Substitutions in a minibinder for the IstB-like ATP binding N-terminal domain

Our starting design is a 91-residue minibinder that lays its fourth helix across a mostly helical face of the target, the IstB-like ATP binding N-terminal domain from Bacillota. Every structure and outcome here is a computed view of the interface, with nothing measured at the bench.

Target sequence: MTNQSTIDKLIEMHLTAMADAFRIQMDDPAMKEVPFEDRFGMLVDVEYSNRKNNRLKRLSLNSQMPASQRLITILDES

Starting binder: MTLREALKEINAVLADLARIKREGRGHKEFIERYKNVGWPPVVDSRPLKKAISLGEAYLKKHGKFSPFQLHYLKTMAKSLRSDIEENLAKQ

Predicted starting complex, target first:
Amino acid sequence: MTNQSTIDKLIEMHLTAMADAFRIQMDDPAMKEVPFEDRFGMLVDVEYSNRKNNRLKRLSLNSQMPASQRLITILDES
Amino acid sequence: MTLREALKEINAVLADLARIKREGRGHKEFIERYKNVGWPPVVDSRPLKKAISLGEAYLKKHGKFSPFQLHYLKTMAKSLRSDIEENLAKQ
């Protein structure tokens, strides 16, 4: 299974921040020194944090916008 | 430190990370300034502290943060900022 196949699957599963982080991590020689468990955990941290951060941004913006615009914003994040 | 002070400090972290990425210098000063910050106990500072510790280890060996370390530092700092902001909104 190739790295690009893994990236494509992550994107299909809507794990786009994790996919982007994985691409950066693969191209980073420093990450060869890091144990797999730590490298994997960092990818999960990036995706988890990105979802939390994006959710809070949508809720803040949406409280200032009409309901129809808030719905459009939420659908774009999925 | 208070939540308002923490918000100022985390924004300084993000500004300094952007400067380091743009200019390729300031790594040692970043570690010295932010390694031992006493973040408010109501926020989870552990991911940023881990990212700083990993960056410090690489800096000692290679003189720079790696591209992934910069990305990870920025992401964990944004997560802590969101945590700070959420806690401020509850007051």

Residues belong to the binder unless marked as the target's. Phe68 sits among target Ala21, Ile24, Met31 and Met42, while Ser66 and Tyr72 hydrogen-bond to target Asp28 and Asp45, respectively. Each mutant is made from the best design so far, the parent.

Which better describes the Y58V, S66E, F68M, Y72F mutant: a stronger predicted binder than the parent, or a weaker one?

Result: A far weaker one, with no reliable modelled pose. Phe72 lacks the hydroxyl for bonding to target Asp45, Glu66 brings negative charge toward target Asp28, and positions 58 and 68 lose rings that lay against the target. Any of these could contribute.

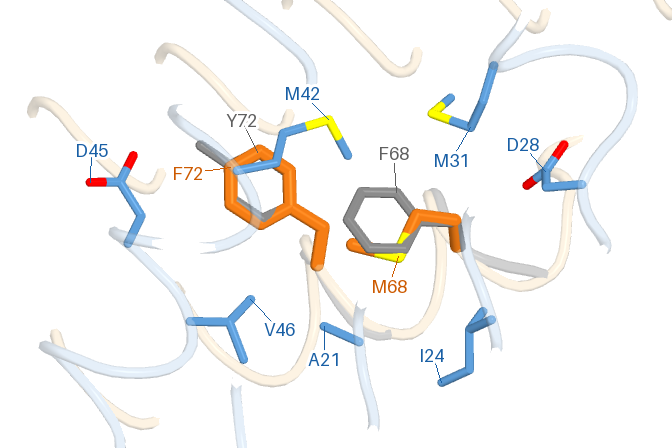
F68M and Y72F near target Ile24, Met42 and Asp45, with old side chains gray, new ones orange and target residues blue. These views use one predicted model apiece and draw its polar contacts as dashes; a bond that most other predictions lack is treated as absent in the text.

How does T75S stack up against the parent on predicted binding?

Result: Far ahead, and it becomes the parent. Serine, in helix 4, keeps threonine's contact with target Val46 and adds a backbone hydrogen bond to target Ser49. Shedding a methyl group may let the helix settle better, even though Lys61 and His62 lose their links to target Glu33.

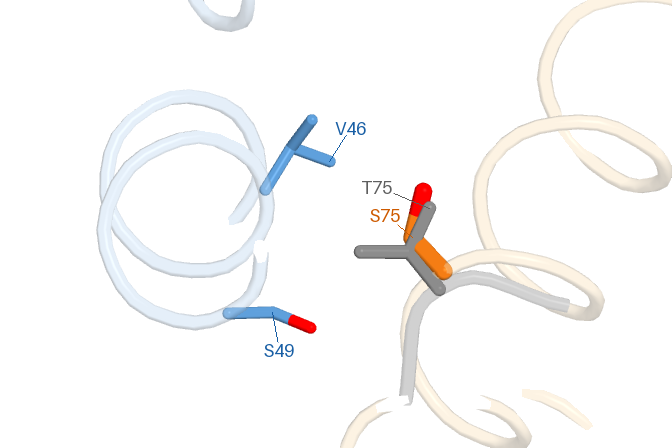
T75S beside target Val46 and Ser49.

Is the K50W, S66N, P67K, H71K mutant expected to be a stronger binder?

Result: No, it is predicted to be far weaker and cannot be placed with confidence. His71 rested on target Ala21, Ile24 and Val46, a nonpolar patch that probably suits lysine poorly. But the Ser66 bond to target Asp28 is also at stake, as are light contacts at 50 and 67.

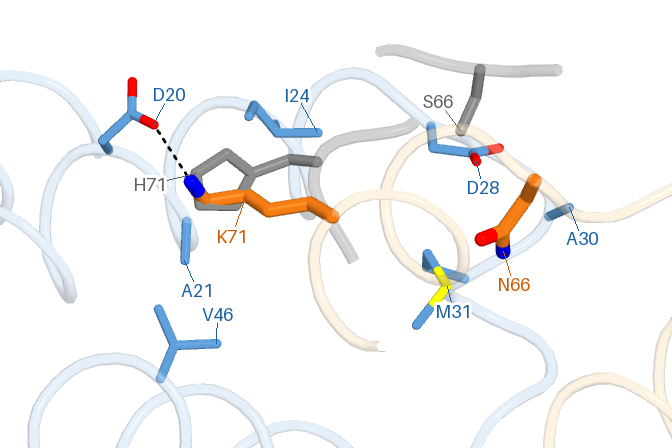
H71K and S66N near target Ala21, Ile24, Asp28 and Val46.

Does S66N alone weaken predicted binding?

Result: Yes, greatly. This loop residue still hydrogen-bonds to target Asp28, but Phe68 loses both its backbone bond and its packing there. The longer asparagine appears to disturb how the start of helix 4 meets the target.

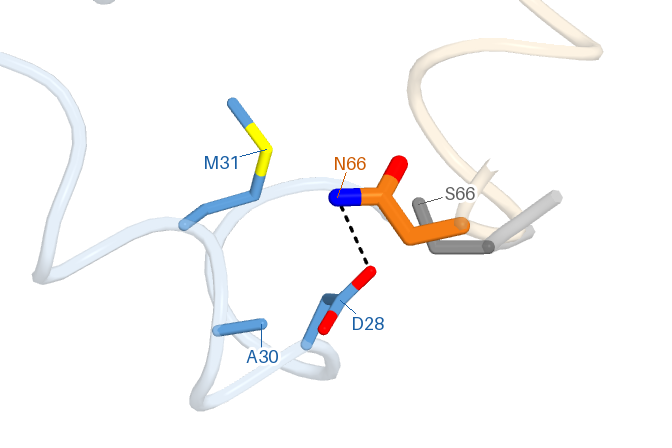
S66N beside target Asp28, Ala30 and Met31.

For modelled binding, is M76N an upgrade or a downgrade?

Result: A downgrade. Methionine, midway along helix 4, lay against target Asp45, whereas the shorter, polar asparagine only grazes target Ser49. Leu54 and Tyr72 also lose contacts, suggesting a looser fit nearby.

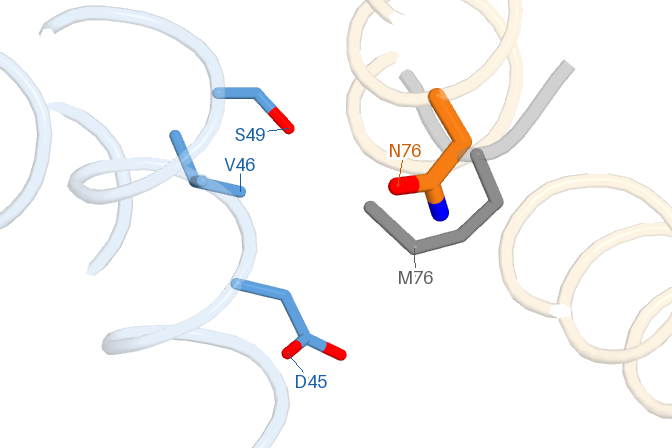
M76N near target Asp45, Val46 and Ser49.

Which better describes M76F: a stronger predicted binder than the parent, or a weaker one?

Result: A much weaker one. The ring keeps the contact with target Asp45 and adds target Ser49, so contacts alone do not explain the drop. With asparagine also behind, methionine's combination of length and flexibility may be what matters.

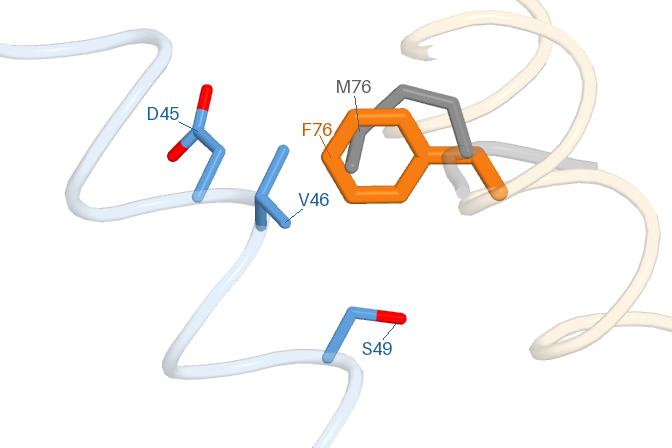
M76F near target Asp45, Val46 and Ser49.

How does the Q69M, K78E mutant compare with the parent on computed binding?

Result: Behind it. Gln69 leaned on target Ala30, while methionine merely brushes target Asp28 and Met31, and position 78 stays peripheral. Phe68 again loses its backbone bond to target Asp28, a plausible cost that we cannot assign to either substitution.

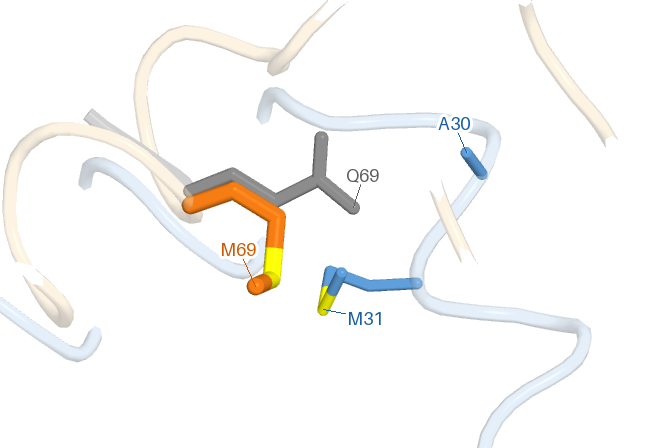
Q69M beside target Ala30 and Met31.

Is F68Q predicted to be a stronger binder?

Result: No, the prediction is far weaker. Glutamine keeps most of the ring's neighbors and the backbone bond to target Asp28, but loses target Ala21. A long polar side chain may be costly to bury among target Ile24, Met31 and Met42.

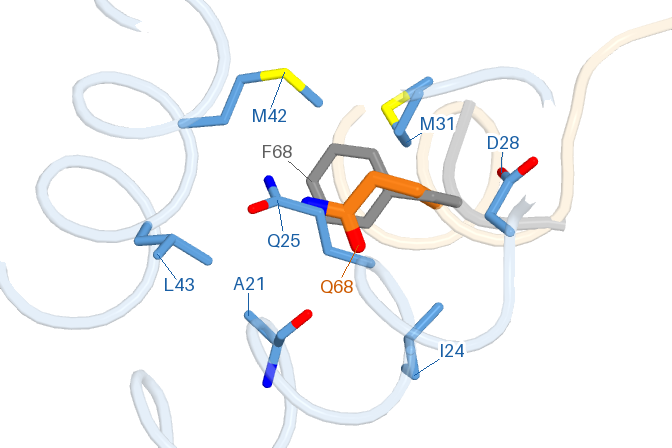
F68Q among target Ala21, Ile24, Met31 and Met42.

Do R25E, Y58F, H71Y and S79L together weaken binding?

Result: No, predicted binding looks unaffected, and the parent stays. Position 25 lies off the interface, and the new rings at 58 and 71 keep the old partners. Leu79 trades a hydrogen bond to target Lys52 for packing on target Tyr48, Ser49 and Lys52. Gains and losses may cancel.

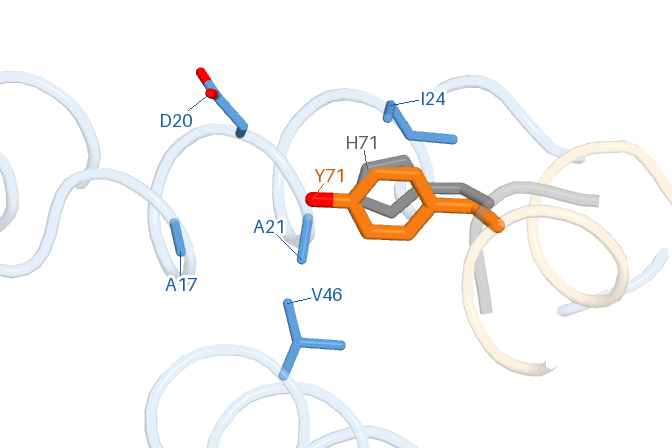
H71Y near target Ala21, Ile24 and Val46.

For predicted binding, is the R4Q, S82A mutant an upgrade or a downgrade?

Result: An upgrade, and both substitutions are carried forward. Position 4, in helix 1, makes no lasting target contact. Ser82 only skimmed target Lys52, Asn53 and Leu56, while alanine settles against that lysine. Alanine also favors helices, making S82A the likelier contributor, though it is not tested alone.

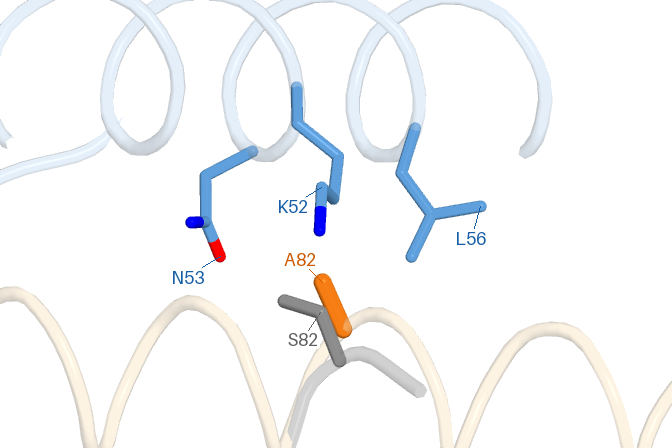
S82A near target Lys52, Asn53 and Leu56.

Should we expect the L54P, S66E, F68L, S79N mutant to bind more strongly than the parent, or more weakly?

Result: Far more weakly in the prediction, which finds no dependable pose. Proline may distort helix 3 where Leu54 met target Met42, and glutamate may repel target Asp28. Phe68's broad packing and Ser79's bond to target Lys52 are also at risk.

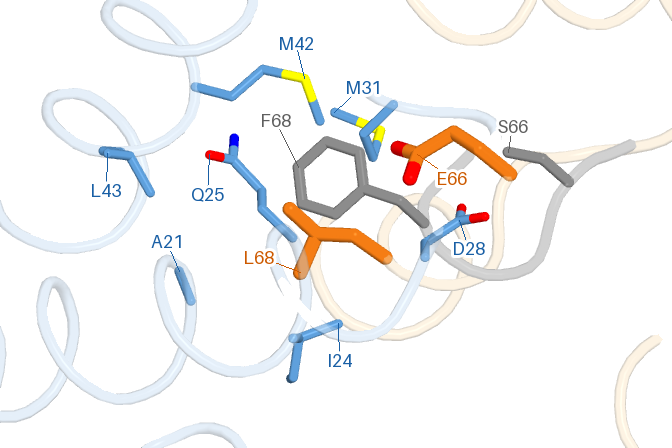
F68L and S66E near target Ile24, Asp28 and Met42.

How does K78Y stack up against the parent on modelled binding?

Result: Roughly level, so it is not kept. Lysine hardly reached target Ser49 and Asn53. Tyrosine gains a backbone hydrogen bond to the latter, but its ring finds no firm packing, and Leu54 loses target Met42.

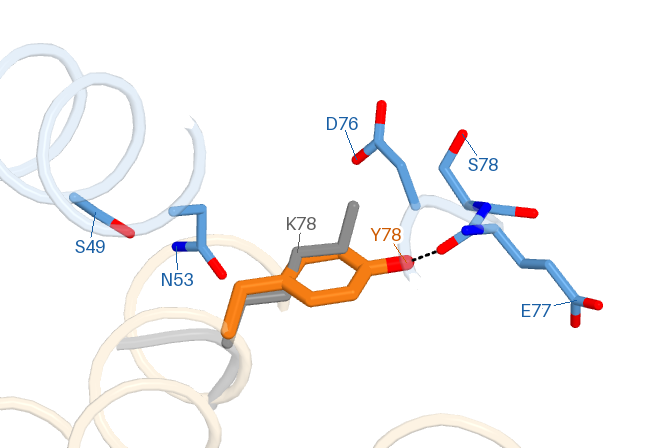
K78Y near target Ser49, Asn53 and Glu77.

Is the L54F, Y58H, S79V, E86Y mutant a stronger binder?

Result: Yes, it is predicted to be stronger, and it becomes the parent. In helix 3, Phe54 reaches target Val34 as well as Met42, and His58 stays on target Ala30. In helix 4, Val79 swaps a hydrogen bond for packing across target Ser49, Lys52 and Asn53. Where Glu86 only grazed the surface, Tyr86 covers target Leu56 and Leu59 and makes a backbone bond to target Ser60. Asp44 and Lys50 gain salt bridges to target Lys52 and Asp45. Broader nonpolar coverage probably helps, but the credit belongs to the set.

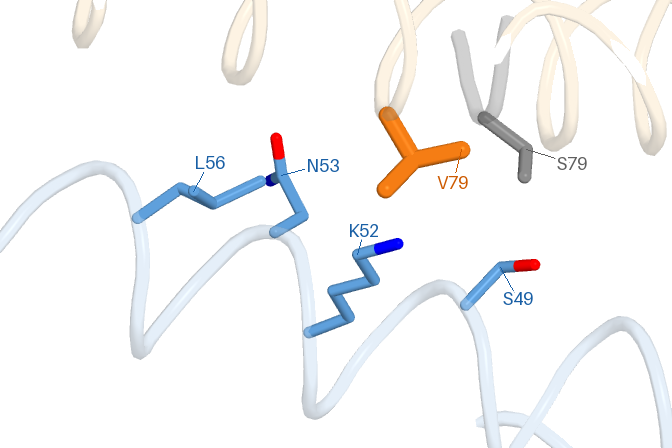
S79V near target Ser49, Lys52 and Asn53.

Do F68L, H71Y, V79I and E85Q weaken predicted binding?

Result: Yes, sharply. Leu68 loses target Asp28 and Leu43, and Ser66 also lets go of that aspartate. Ile79 loses target Asn53, Tyr71 adds target Val46, and position 85 remains marginal. The loss of both hydrogen bonds to target Asp28 is a reasonable suspect.

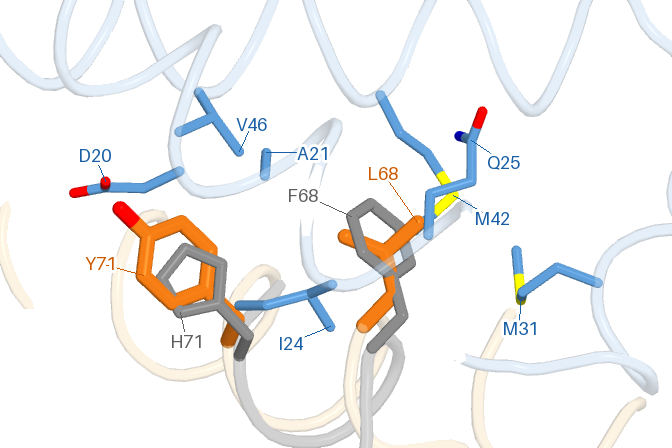
F68L and H71Y near target Ala21, Ile24, Met42 and Val46.

For computed binding, is the E85L, Y86E mutant an upgrade or a downgrade?

Result: A large downgrade. Position 85 scarcely meets the target either way, but Glu86 keeps none of tyrosine's contacts, and Ala82 and Ala89 each lose packing. A carboxylate is probably a poor partner for target Leu56 and Leu59, although the two substitutions are not separated.

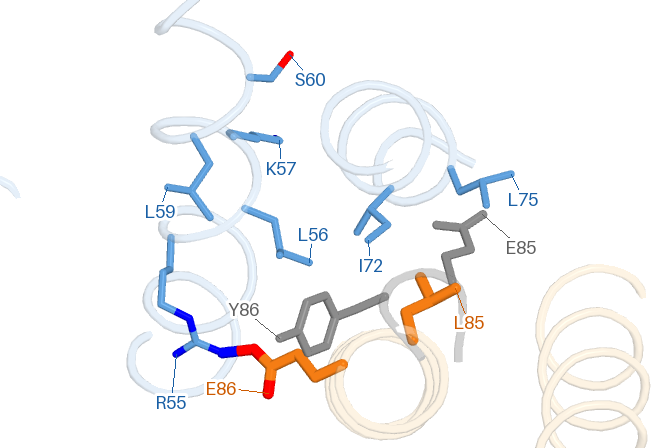
Y86E and E85L near target Leu56, Leu59 and Ser60.

Which better describes the F68T, K78H mutant: a stronger predicted binder than the parent, or a weaker one?

Result: Neither; it is predicted to bind equivalently, and the parent stays. Threonine gives up much of the ring's packing but keeps the backbone bond to target Asp28 and adds another hydrogen bond to it. Position 78 still only brushes target Asn53. The extra bond may compensate, and threonine may be short enough to avoid the burial cost suspected for glutamine.

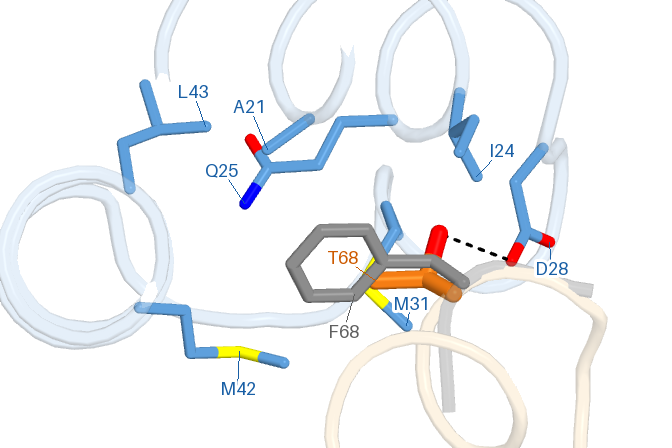
F68T near target Ile24, Asp28 and Met31.

How does the P67A, A82M mutant compare with the parent on predicted binding?

Result: Behind it. Ala67 gains a backbone bond to target Asp28 and Met82 adds target Lys57, yet Tyr86 loses its backbone bond to target Ser60 and Ala89 loses its contact there. Bulk at 82, or losing proline at the start of helix 4, may shift the helix.

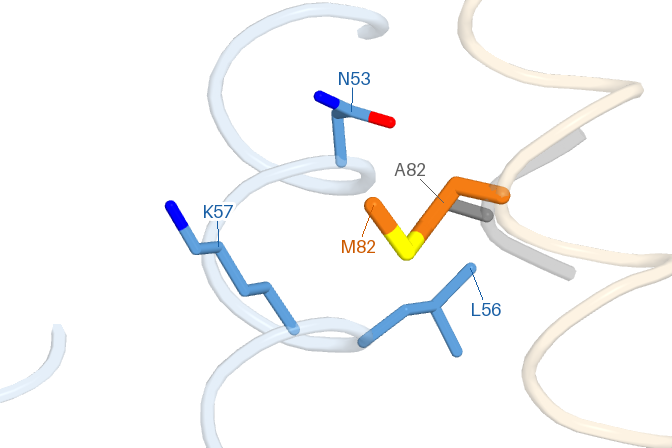
A82M near target Asn53, Leu56 and Lys57.

The best design overall carries R4Q, L54F, Y58H, T75S, S79V, S82A and E86Y. It has a confidently modelled interface and is predicted to bind far better than the start.

Final binder: MTLQEALKEINAVLADLARIKREGRGHKEFIERYKNVGWPPVVDSRPLKKAISFGEAHLKKHGKFSPFQLHYLKSMAKVLRADIEYNLAKQ

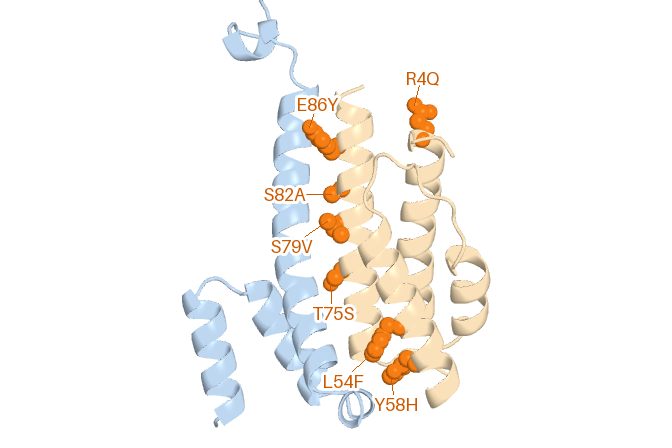
The final complex, with the target pale blue, the binder pale orange and side chains that differ from the start as orange spheres.

So what does this target want? The predictions favor a closely seated helix 4, held at one end by hydrogen bonds from Ser66 and the backbone of residue 68 to target Asp28. Phenylalanine at 68 fills the neighboring nonpolar patch, though threonine keeps pace when paired with K78H. Along the middle, Tyr72 bonds to target Asp45, and the preference is for small serine at 75 and flexible methionine at 76. On the evidence of combined substitutions, the predictions also favor compact nonpolar residues at 79 and 82 and aromatic rings at 54 and 86.

They disfavor asparagine at 66, glutamine at 68, and either a short amide or a rigid ring at 76. Less certainly, they argue against acidic side chains facing target Asp28 or target Leu56 and Leu59.